# Nanobody design against the exodeoxyribonuclease V alpha subunit

The target is the exodeoxyribonuclease V alpha subunit from Pseudomonadota, possibly a single domain of it: MKTSSNLPHNTDHPQEKLQGSVERVTFHSESSGFCVLRVKVKGQRELITVIGSAASATAGEYIDCLGFWVNDRQHGQQFKTVSIKIVPPTTAKAV

The starting binder is a nanobody (VHH): EVQLVESGGGLVQAGGSLRLSCVASGITVESSFLAWYRQPPGNERDWVATIYETRIEYADSVKGRFTVSRDNAKNTLYLQMNSLEPEDTATYYCWDALTEIWGQGTLVTVSS

Predicted structure:
Amino acid sequence: MKTSSNLPHNTDHPQEKLQGSVERVTFHSESSGFCVLRVKVKGQRELITVIGSAASATAGEYIDCLGFWVNDRQHGQQFKTVSIKIVPPTTAKAV
Amino acid sequence: EVQLVESGGGLVQAGGSLRLSCVASGITVESSFLAWYRQPPGNERDWVATIYETRIEYADSVKGRFTVSRDNAKNTLYLQMNSLEPEDTATYYCWDALTEIWGQGTLVTVSS
Repeated sequence: MKTSSNLPHNTDHPQEKLQGSVERVTFHSESSGFCVLRVKVKGQRELITVIGSAASATAGEYIDCLGFWVNDRQHGQQFKTVSIKIVPPTTAKAV
Repeated sequence: EVQLVESGGGLVQAGGSLRLSCVASGITVESSFLAWYRQPPGNERDWVATIYETRIEYADSVKGRFTVSRDNAKNTLYLQMNSLEPEDTATYYCWDALTEIWGQGTLVTVSS
């Protein structure tokens, strides 16, 4: 899989996947793509905080992320990404 | 409980400098996604600068004049403001994107 590297994380933890819809863009830098997103993930009661880089970030888009769960006592559960792919809006056969 | 407390604002003449501080508790500035925003009188809050890990970004209007830094031992975020202009007059806020907590702000007034 070809991925955009958002943050080097090169050690003993296998990368994990997270998919969901962007409910809110808390921060996005157009120049670097750096972003903090609140993502609705199926099976999760709370929005998930996703940190990474994306060329565009728009509420309502679906994303497929590769990265790591991080549990910070002060910030709670977050998903730090190695890559964020936007799943474009498509016809019924693309979901 | 997360708190962010700004200080260092005041009255300064154009061309002058100020350093703002944001002391954090309940979070660790080293690992936080922190930003400075400012709200000019009668206007909305505008983004000024962001720091996360080793990445620092600035709004075009402040590049070359403002510098963000951290002192992790004091759990404090700084904004060094040089070559101040009257248009820099605003209440300056520290913000943590991960908790979405704002400080109460510190007023900077730049006179000509």

The site lies mostly on target strands, which present a hydrophobic surface of Phe27, Phe34, Val36 and Ile51 alongside the basic Arg24, Arg38 and Lys80, and His75. All three binder CDRs reach it, with help from framework Trp47. Residues are numbered sequentially along each chain, without an antibody numbering scheme.

Every structure and every effect on binding here is a computed prediction, not a measurement. Each candidate mutates the template, meaning the best binder so far, and is compared with it.

## CDR loops on the strand surface

The first candidate changes arginine 55 to phenylalanine in CDR2 and leucine 98 to phenylalanine in CDR3. Arg55 rests on target Phe34, and Leu98 on target Ile51 and His75. The modelled interaction gets stronger, and this becomes the template. Phe55 stays on target Phe34, while Phe98 extends its reach to target Val36, Thr49 and Gln78 and makes a backbone hydrogen bond to Arg38. The broad ring plausibly covers this patch better than leucine, though either mutation could contribute.

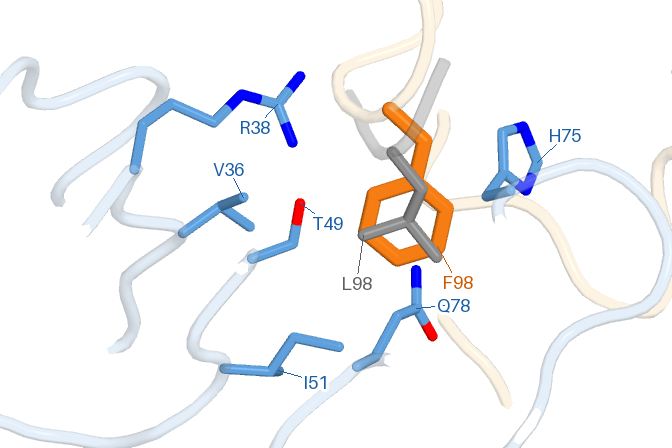
Leucine 98 to phenylalanine, with the old side chain gray, the new one orange and target residues blue, including Val36, Ile51 and His75. Here and below, any dashes link polar atoms that lie close in one sampled model; the text counts only contacts that most of the models share.

Phenylalanine 33 to tyrosine, in CDR1, is paired with phenylalanine 98 to glutamate. Phe33 sits against target Phe27, Phe34 and Val36, and Phe98 covers the patch around target Ile51. The modelled interaction becomes far weaker, and the binder cannot be placed with confidence. Both mutations bring polar groups onto largely hydrophobic surface, where shedding water is probably costly.

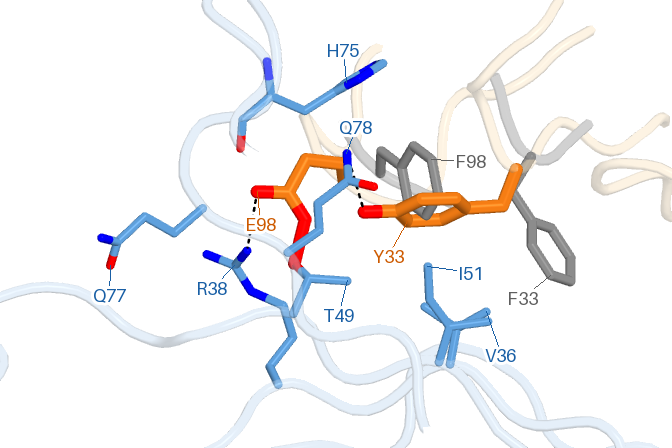
Phenylalanine 98 to glutamate and phenylalanine 33 to tyrosine, with target Val36, Arg38, Ile51 and His75.

In CDR3, alanine 97 to asparagine comes with phenylalanine 98 to tyrosine. Both original residues hydrogen bond through the backbone to target Arg38, and Phe98 also lies on its patch. A much weaker modelled interaction results. Asn97 adds hydrogen bonds to target Thr26 and Arg38, and Tyr98 adds one to Gln78. However, the ring leaves target Val36, Thr49 and Ile51, and binder Trp95 loses target Phe27. The polar gains apparently cannot repay the lost packing.

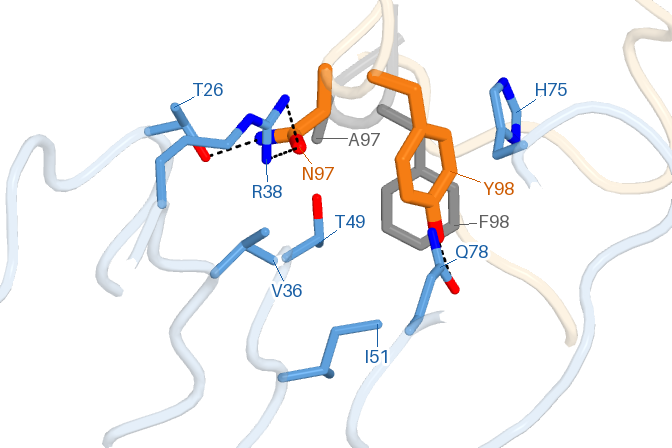
Phenylalanine 98 to tyrosine and alanine 97 to asparagine, with target Thr26, Val36, Arg38 and Gln78.

## The CDR1 edge and the target's arginines

Isoleucine 27 to glycine removes a CDR1 side chain that, in this template, only grazes target Gln74 and His75. The modelled interaction is essentially unchanged, and the template stays. Gly27 still brushes target Gln74, so the isoleucine seems to have been adding little.

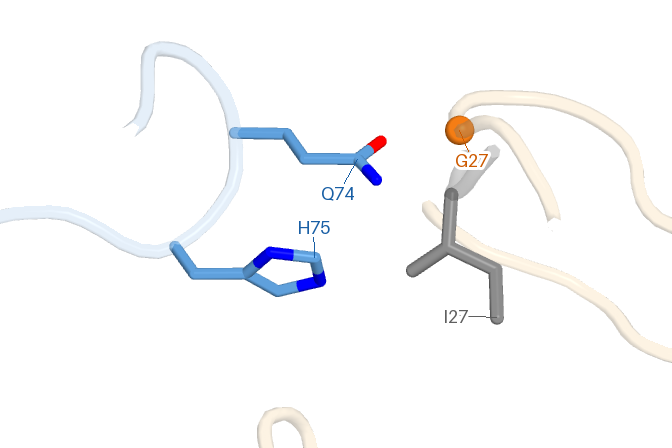
Isoleucine 27 to glycine, with target Gln74 and His75.

Another candidate combines serine 31 to glutamate with glutamate 100 to glycine. Ser31 in CDR1 lightly touches target Asp72, while Glu100 in CDR3 forms salt bridges with target Arg24 and Arg38 and rests on Thr26. The modelled interaction weakens sharply, leaving no reliable binding arrangement. Removing the arginines' partner could explain this, as could putting a negative charge near target Asp72.

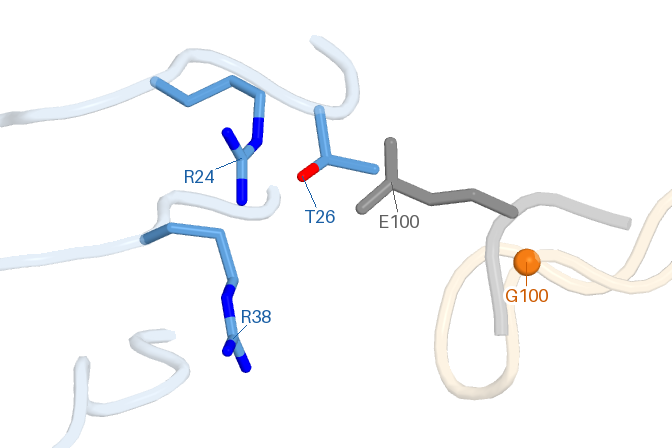
Glutamate 100 to glycine, with target Arg24, Thr26 and Arg38.

Glutamate 100 to threonine alters the same partner of target Arg24 and Arg38, this time alone. The modelled interaction gets weaker. Thr100 makes only glancing contact with target Thr26, the salt bridges disappear, and binder Ala97 loses its backbone hydrogen bond to target Arg38. A short, neutral side chain probably lacks both the reach and the charge these arginines call for.

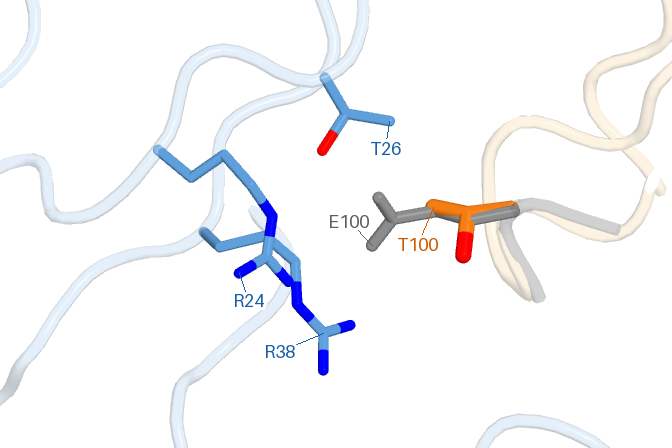
Glutamate 100 to threonine, with target Arg24, Thr26 and Arg38.

## Around target Phe34, Ile51 and Lys80

Glycine 26 to aspartate in CDR1 accompanies tyrosine 52 to aspartate in CDR2. Gly26 just brushes target Gln74, whereas Tyr52 lies against target Phe34, Ile51 and Lys80 and hydrogen bonds to the lysine. This pair leaves the modelled interaction far weaker, with no dependable placement. Aspartate could complement a lysine but cannot replace a ring's packing, which is a likely cause, although Asp26 may also matter.

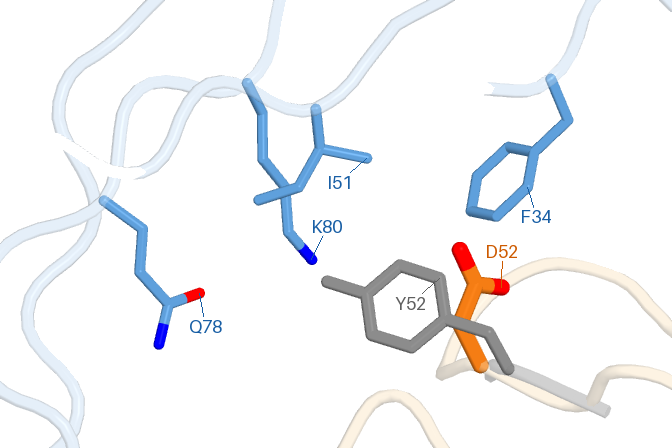
Tyrosine 52 to aspartate, with target Phe34, Ile51 and Lys80.

Next come glutamate 53 to proline and phenylalanine 98 to isoleucine. Glu53 in CDR2 forms a salt bridge with target Lys80, and Phe98 spans target Val36, Thr49, Ile51, His75 and Gln78. The modelled interaction loses a great deal of strength. Pro53 has no lasting target contact, and Ile98 no longer reaches target Val36 or Gln78. Binder Tyr52 and Phe55 also slip off target Ile51 and Phe34, respectively. Binder Ile27 and Asp96 gain contacts with target His75, but these apparently cannot offset the lost charge pair and packing.

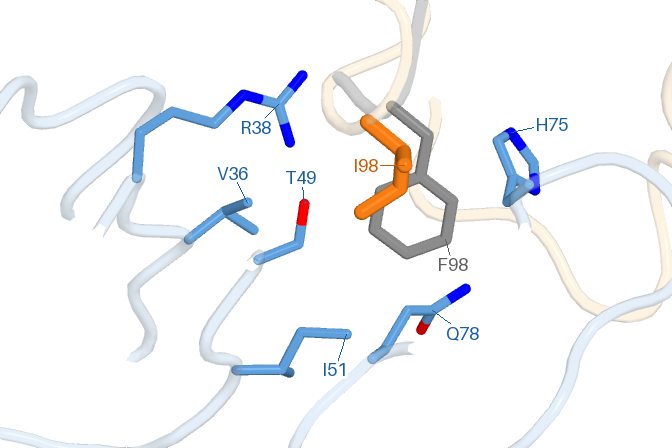
Phenylalanine 98 to isoleucine, with target Val36, Thr49, Ile51, His75 and Gln78.

Phenylalanine 33 to tyrosine returns, now with phenylalanine 98 to serine. The original rings cover the target's Phe27 and Ile51 patches and meet at its Val36. The modelled interaction is much weaker, and no convincing complex emerges. Serine would leave most of its patch uncovered. Because Tyr33 again comes with a second mutation, its own effect is unknown.

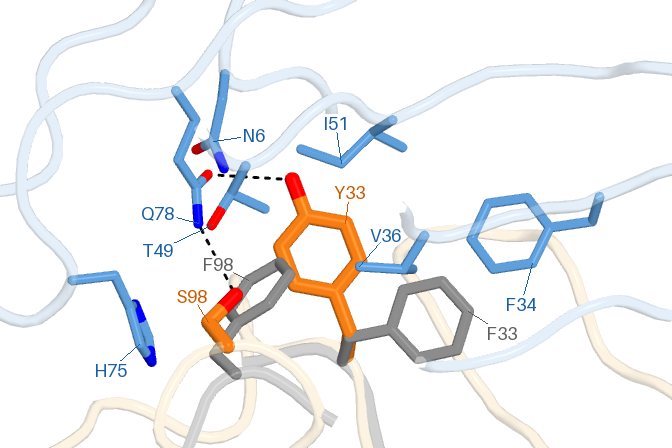
Phenylalanine 98 to serine and phenylalanine 33 to tyrosine, with target Phe34, Val36, Ile51 and His75.

## Around target Asp72, Gln74 and His75

Within CDR1, isoleucine 27 to glycine is joined by valine 29 to isoleucine. Ile27 skims target Gln74 and His75, and Val29 has no consistent target contact. The modelled interaction strengthens, and both mutations enter the template. Gly27 only brushes target Gln74 and Ile29 makes no regular contact, so the contacts do not explain the gain. Since Gly27 alone was neutral, Ile29 or the combination is presumably responsible, perhaps by shaping the loop.

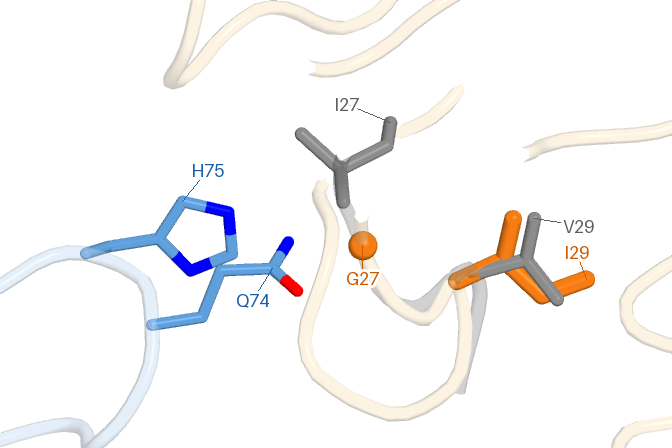
Isoleucine 27 to glycine and valine 29 to isoleucine, with target Gln74 and His75.

Phenylalanine 98 to lysine, on its own, replaces the ring lying over target Val36, Thr49, Ile51, His75 and Gln78. The modelled interaction becomes far weaker, with no trustworthy placement of the binder. Here the loss traces to position 98 alone. Lysine probably both removes the flat packing surface and brings a positive charge close to target Arg38.

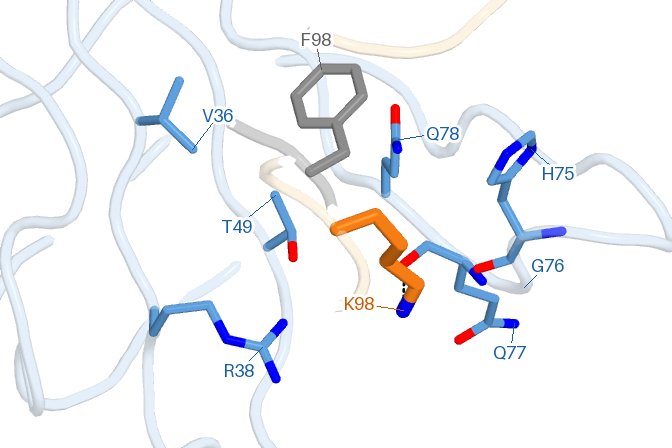
Phenylalanine 98 to lysine, with target Val36, Arg38, His75 and Gln78.

Threonine 99 to leucine changes a CDR3 residue that makes only slight contact with target His75. A stronger modelled interaction follows, and Leu99 joins the template. The leucine settles against target His75, and neighboring contacts rearrange. Binder Trp95 and Ala97 gain hydrogen bonds to target Thr26, and Ala97 also packs against it. Meanwhile Trp95 leaves target Phe27, and binder Ala97 and Phe98 give up their backbone bonds to target Arg38. The longer nonpolar side chain may help both directly and by reseating the loop.

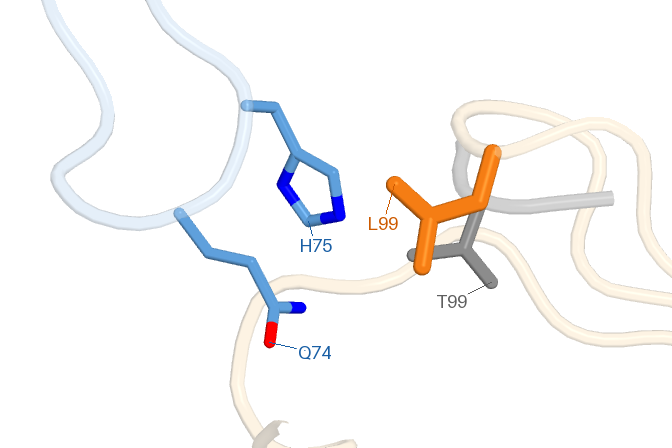
Threonine 99 to leucine, with target Gln74 and His75.

Serine 31 to methionine is combined with phenylalanine 98 to asparagine. Ser31 now hydrogen bonds to target Asp72, and Phe98 still covers its patch. The modelled interaction gets much weaker. Met31 touches target Asp72 without the hydrogen bond, and Asn98 retains only target His75. Binder Val2, Tyr52 and Asp96 pick up contacts with target Gln74, Lys80 and His75, respectively, but these seemingly do not make up for the losses.

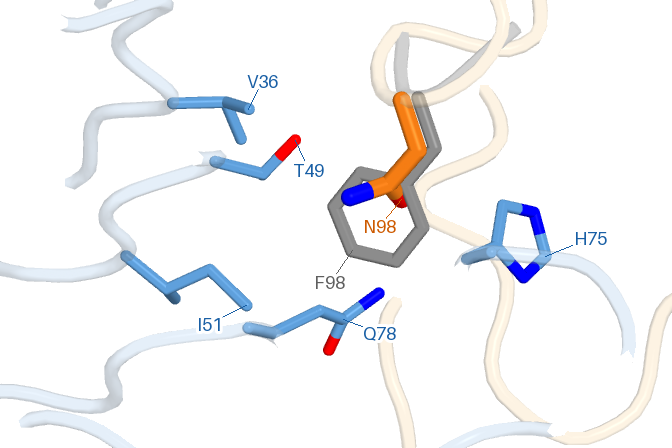
Phenylalanine 98 to asparagine, with target Val36, Thr49, Ile51, His75 and Gln78.

Alanine 97 to arginine comes with leucine 99 to threonine. Ala97 fits against target Thr26 and Val36, with a backbone hydrogen bond to Thr26, and Leu99 rests on target His75. The modelled interaction falls steeply, and the binder's position becomes uncertain. Thr99 undoes an earlier gain, but earlier templates bound in the model with it. This suggests Arg97 also hurts, being bulky and positive near the target's arginines.

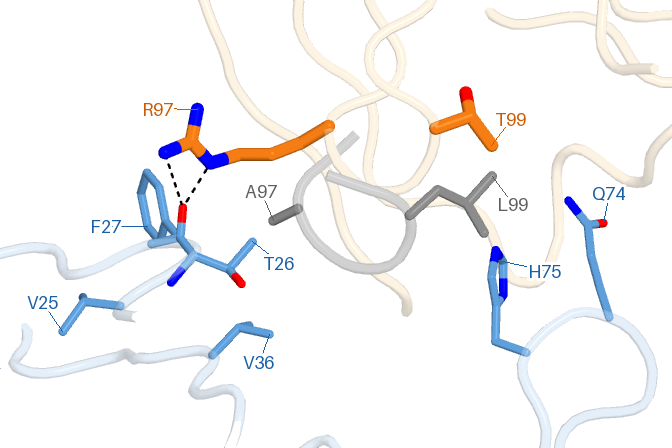
Alanine 97 to arginine and leucine 99 to threonine, with target Thr26, Val36 and His75.

A further candidate has serine 31 to arginine and phenylalanine 98 to tryptophan, replacing the hydrogen bond partner of target Asp72 and the ring over target Ile51. The modelled interaction comes out far weaker. Yet Arg31 forms a salt bridge with target Asp72, and Trp98 touches the same residues as phenylalanine. Binder Ala97 regains its backbone bond to target Arg38, but it and Trp95 lose their hydrogen bonds to target Thr26. Added bulk may displace CDR3, though the contacts only partly explain so large a drop.

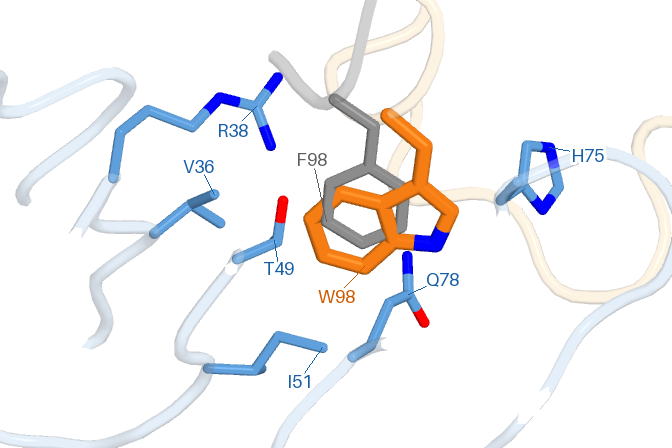
Phenylalanine 98 to tryptophan, with target Val36, Thr49, Ile51, His75 and Gln78.

Glycine 27 to threonine is paired with phenylalanine 98 to threonine. Gly27 grazes target Gln74, and Phe98 spans the patch from target Val36 to Gln78. The modelled interaction weakens greatly. Thr27 only skims target Gln74 and His75, and Thr98 keeps just target Thr49. As position 27 has accepted both isoleucine and glycine, the uncovered patch is the likelier cause.

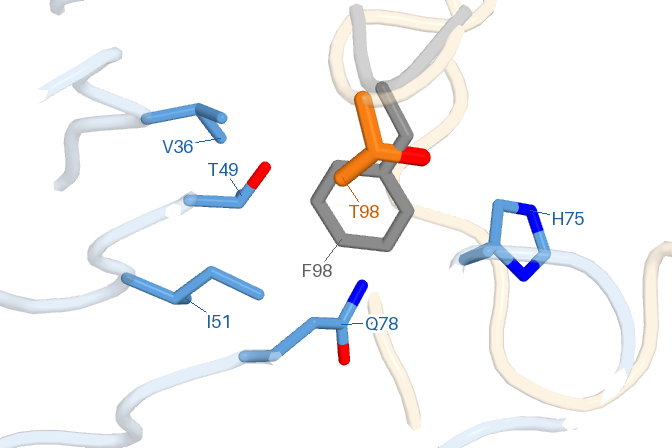
Phenylalanine 98 to threonine, with target Val36, Thr49, Ile51, His75 and Gln78.

## The flanks of CDR1 and CDR2

Glycine 26 to alanine adds a methyl group at a CDR1 position with no persistent target contact in this template. The modelled interaction holds about level, and the template keeps glycine. Ala26 also stays clear of the target, so the methyl group presumably has nothing to engage.

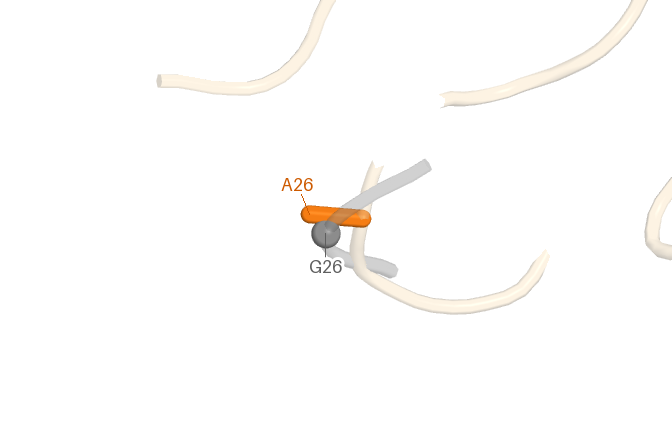
Glycine 26 to alanine, with no target residue near enough to draw.

Phenylalanine 55 to histidine swaps the CDR2 ring that rests on target Phe34. There is little change in the modelled interaction, and the template keeps phenylalanine. His55 lies against the same target residue, suggesting that this contact accepts a smaller, more polar ring.

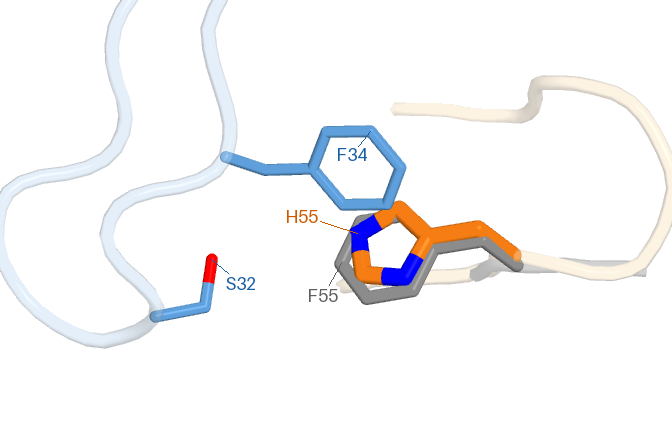
Phenylalanine 55 to histidine, with target Ser32 and Phe34.

## The resulting interface

The best design carries isoleucine 27 to glycine, valine 29 to isoleucine, arginine 55 to phenylalanine, leucine 98 to phenylalanine and threonine 99 to leucine. Its modelled interaction is far stronger than the starting binder's, and its interface is predicted with confidence.

Its sequence is: EVQLVESGGGLVQAGGSLRLSCVASGGTIESSFLAWYRQPPGNERDWVATIYETFIEYADSVKGRFTVSRDNAKNTLYLQMNSLEPEDTATYYCWDAFLEIWGQGTLVTVSS

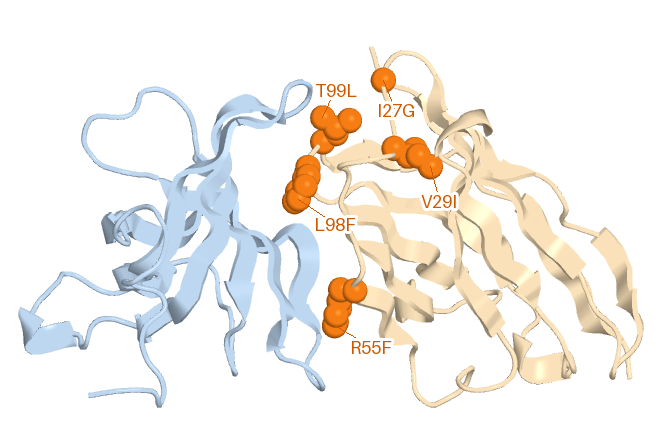
The whole final complex, with the target pale blue, the binder pale orange and side chains that differ from the start as orange spheres.

## What the target wants

The predictions favor a hydrophobic center. Binder Phe98 covers target Val36, Thr49, Ile51, His75 and Gln78, and every candidate replacing it is predicted to bind far more weakly, although only lysine is tested alone. Beside it, the models favor leucine at binder position 99 against target His75 and retain the small Ala97 against target Thr26 and Val36. Binder Phe33, Trp47 and Thr50 gather on target Phe27, and either phenylalanine or histidine at binder position 55 serves for target Phe34.

Around this center, the predictions favor matched polar partners, most clearly binder Glu100 for target Arg24 and Arg38. The best model also keeps binder Tyr52 and Glu53 at target Lys80, binder Ser31 at target Asp72, and binder Glu57 at target Ser29, Ser31 and Ser32, though none is tested in isolation. Binder positions 26 and 27 tolerate small residues, and Ile29 appears to help indirectly.

The models argue against putting charge or small polar side chains on the hydrophobic patch, removing the acidic partners of the target's basic residues, and crowding binder positions 97 and 98. A new hydrogen bond or salt bridge is not predicted to be worth the loss of packing in the center.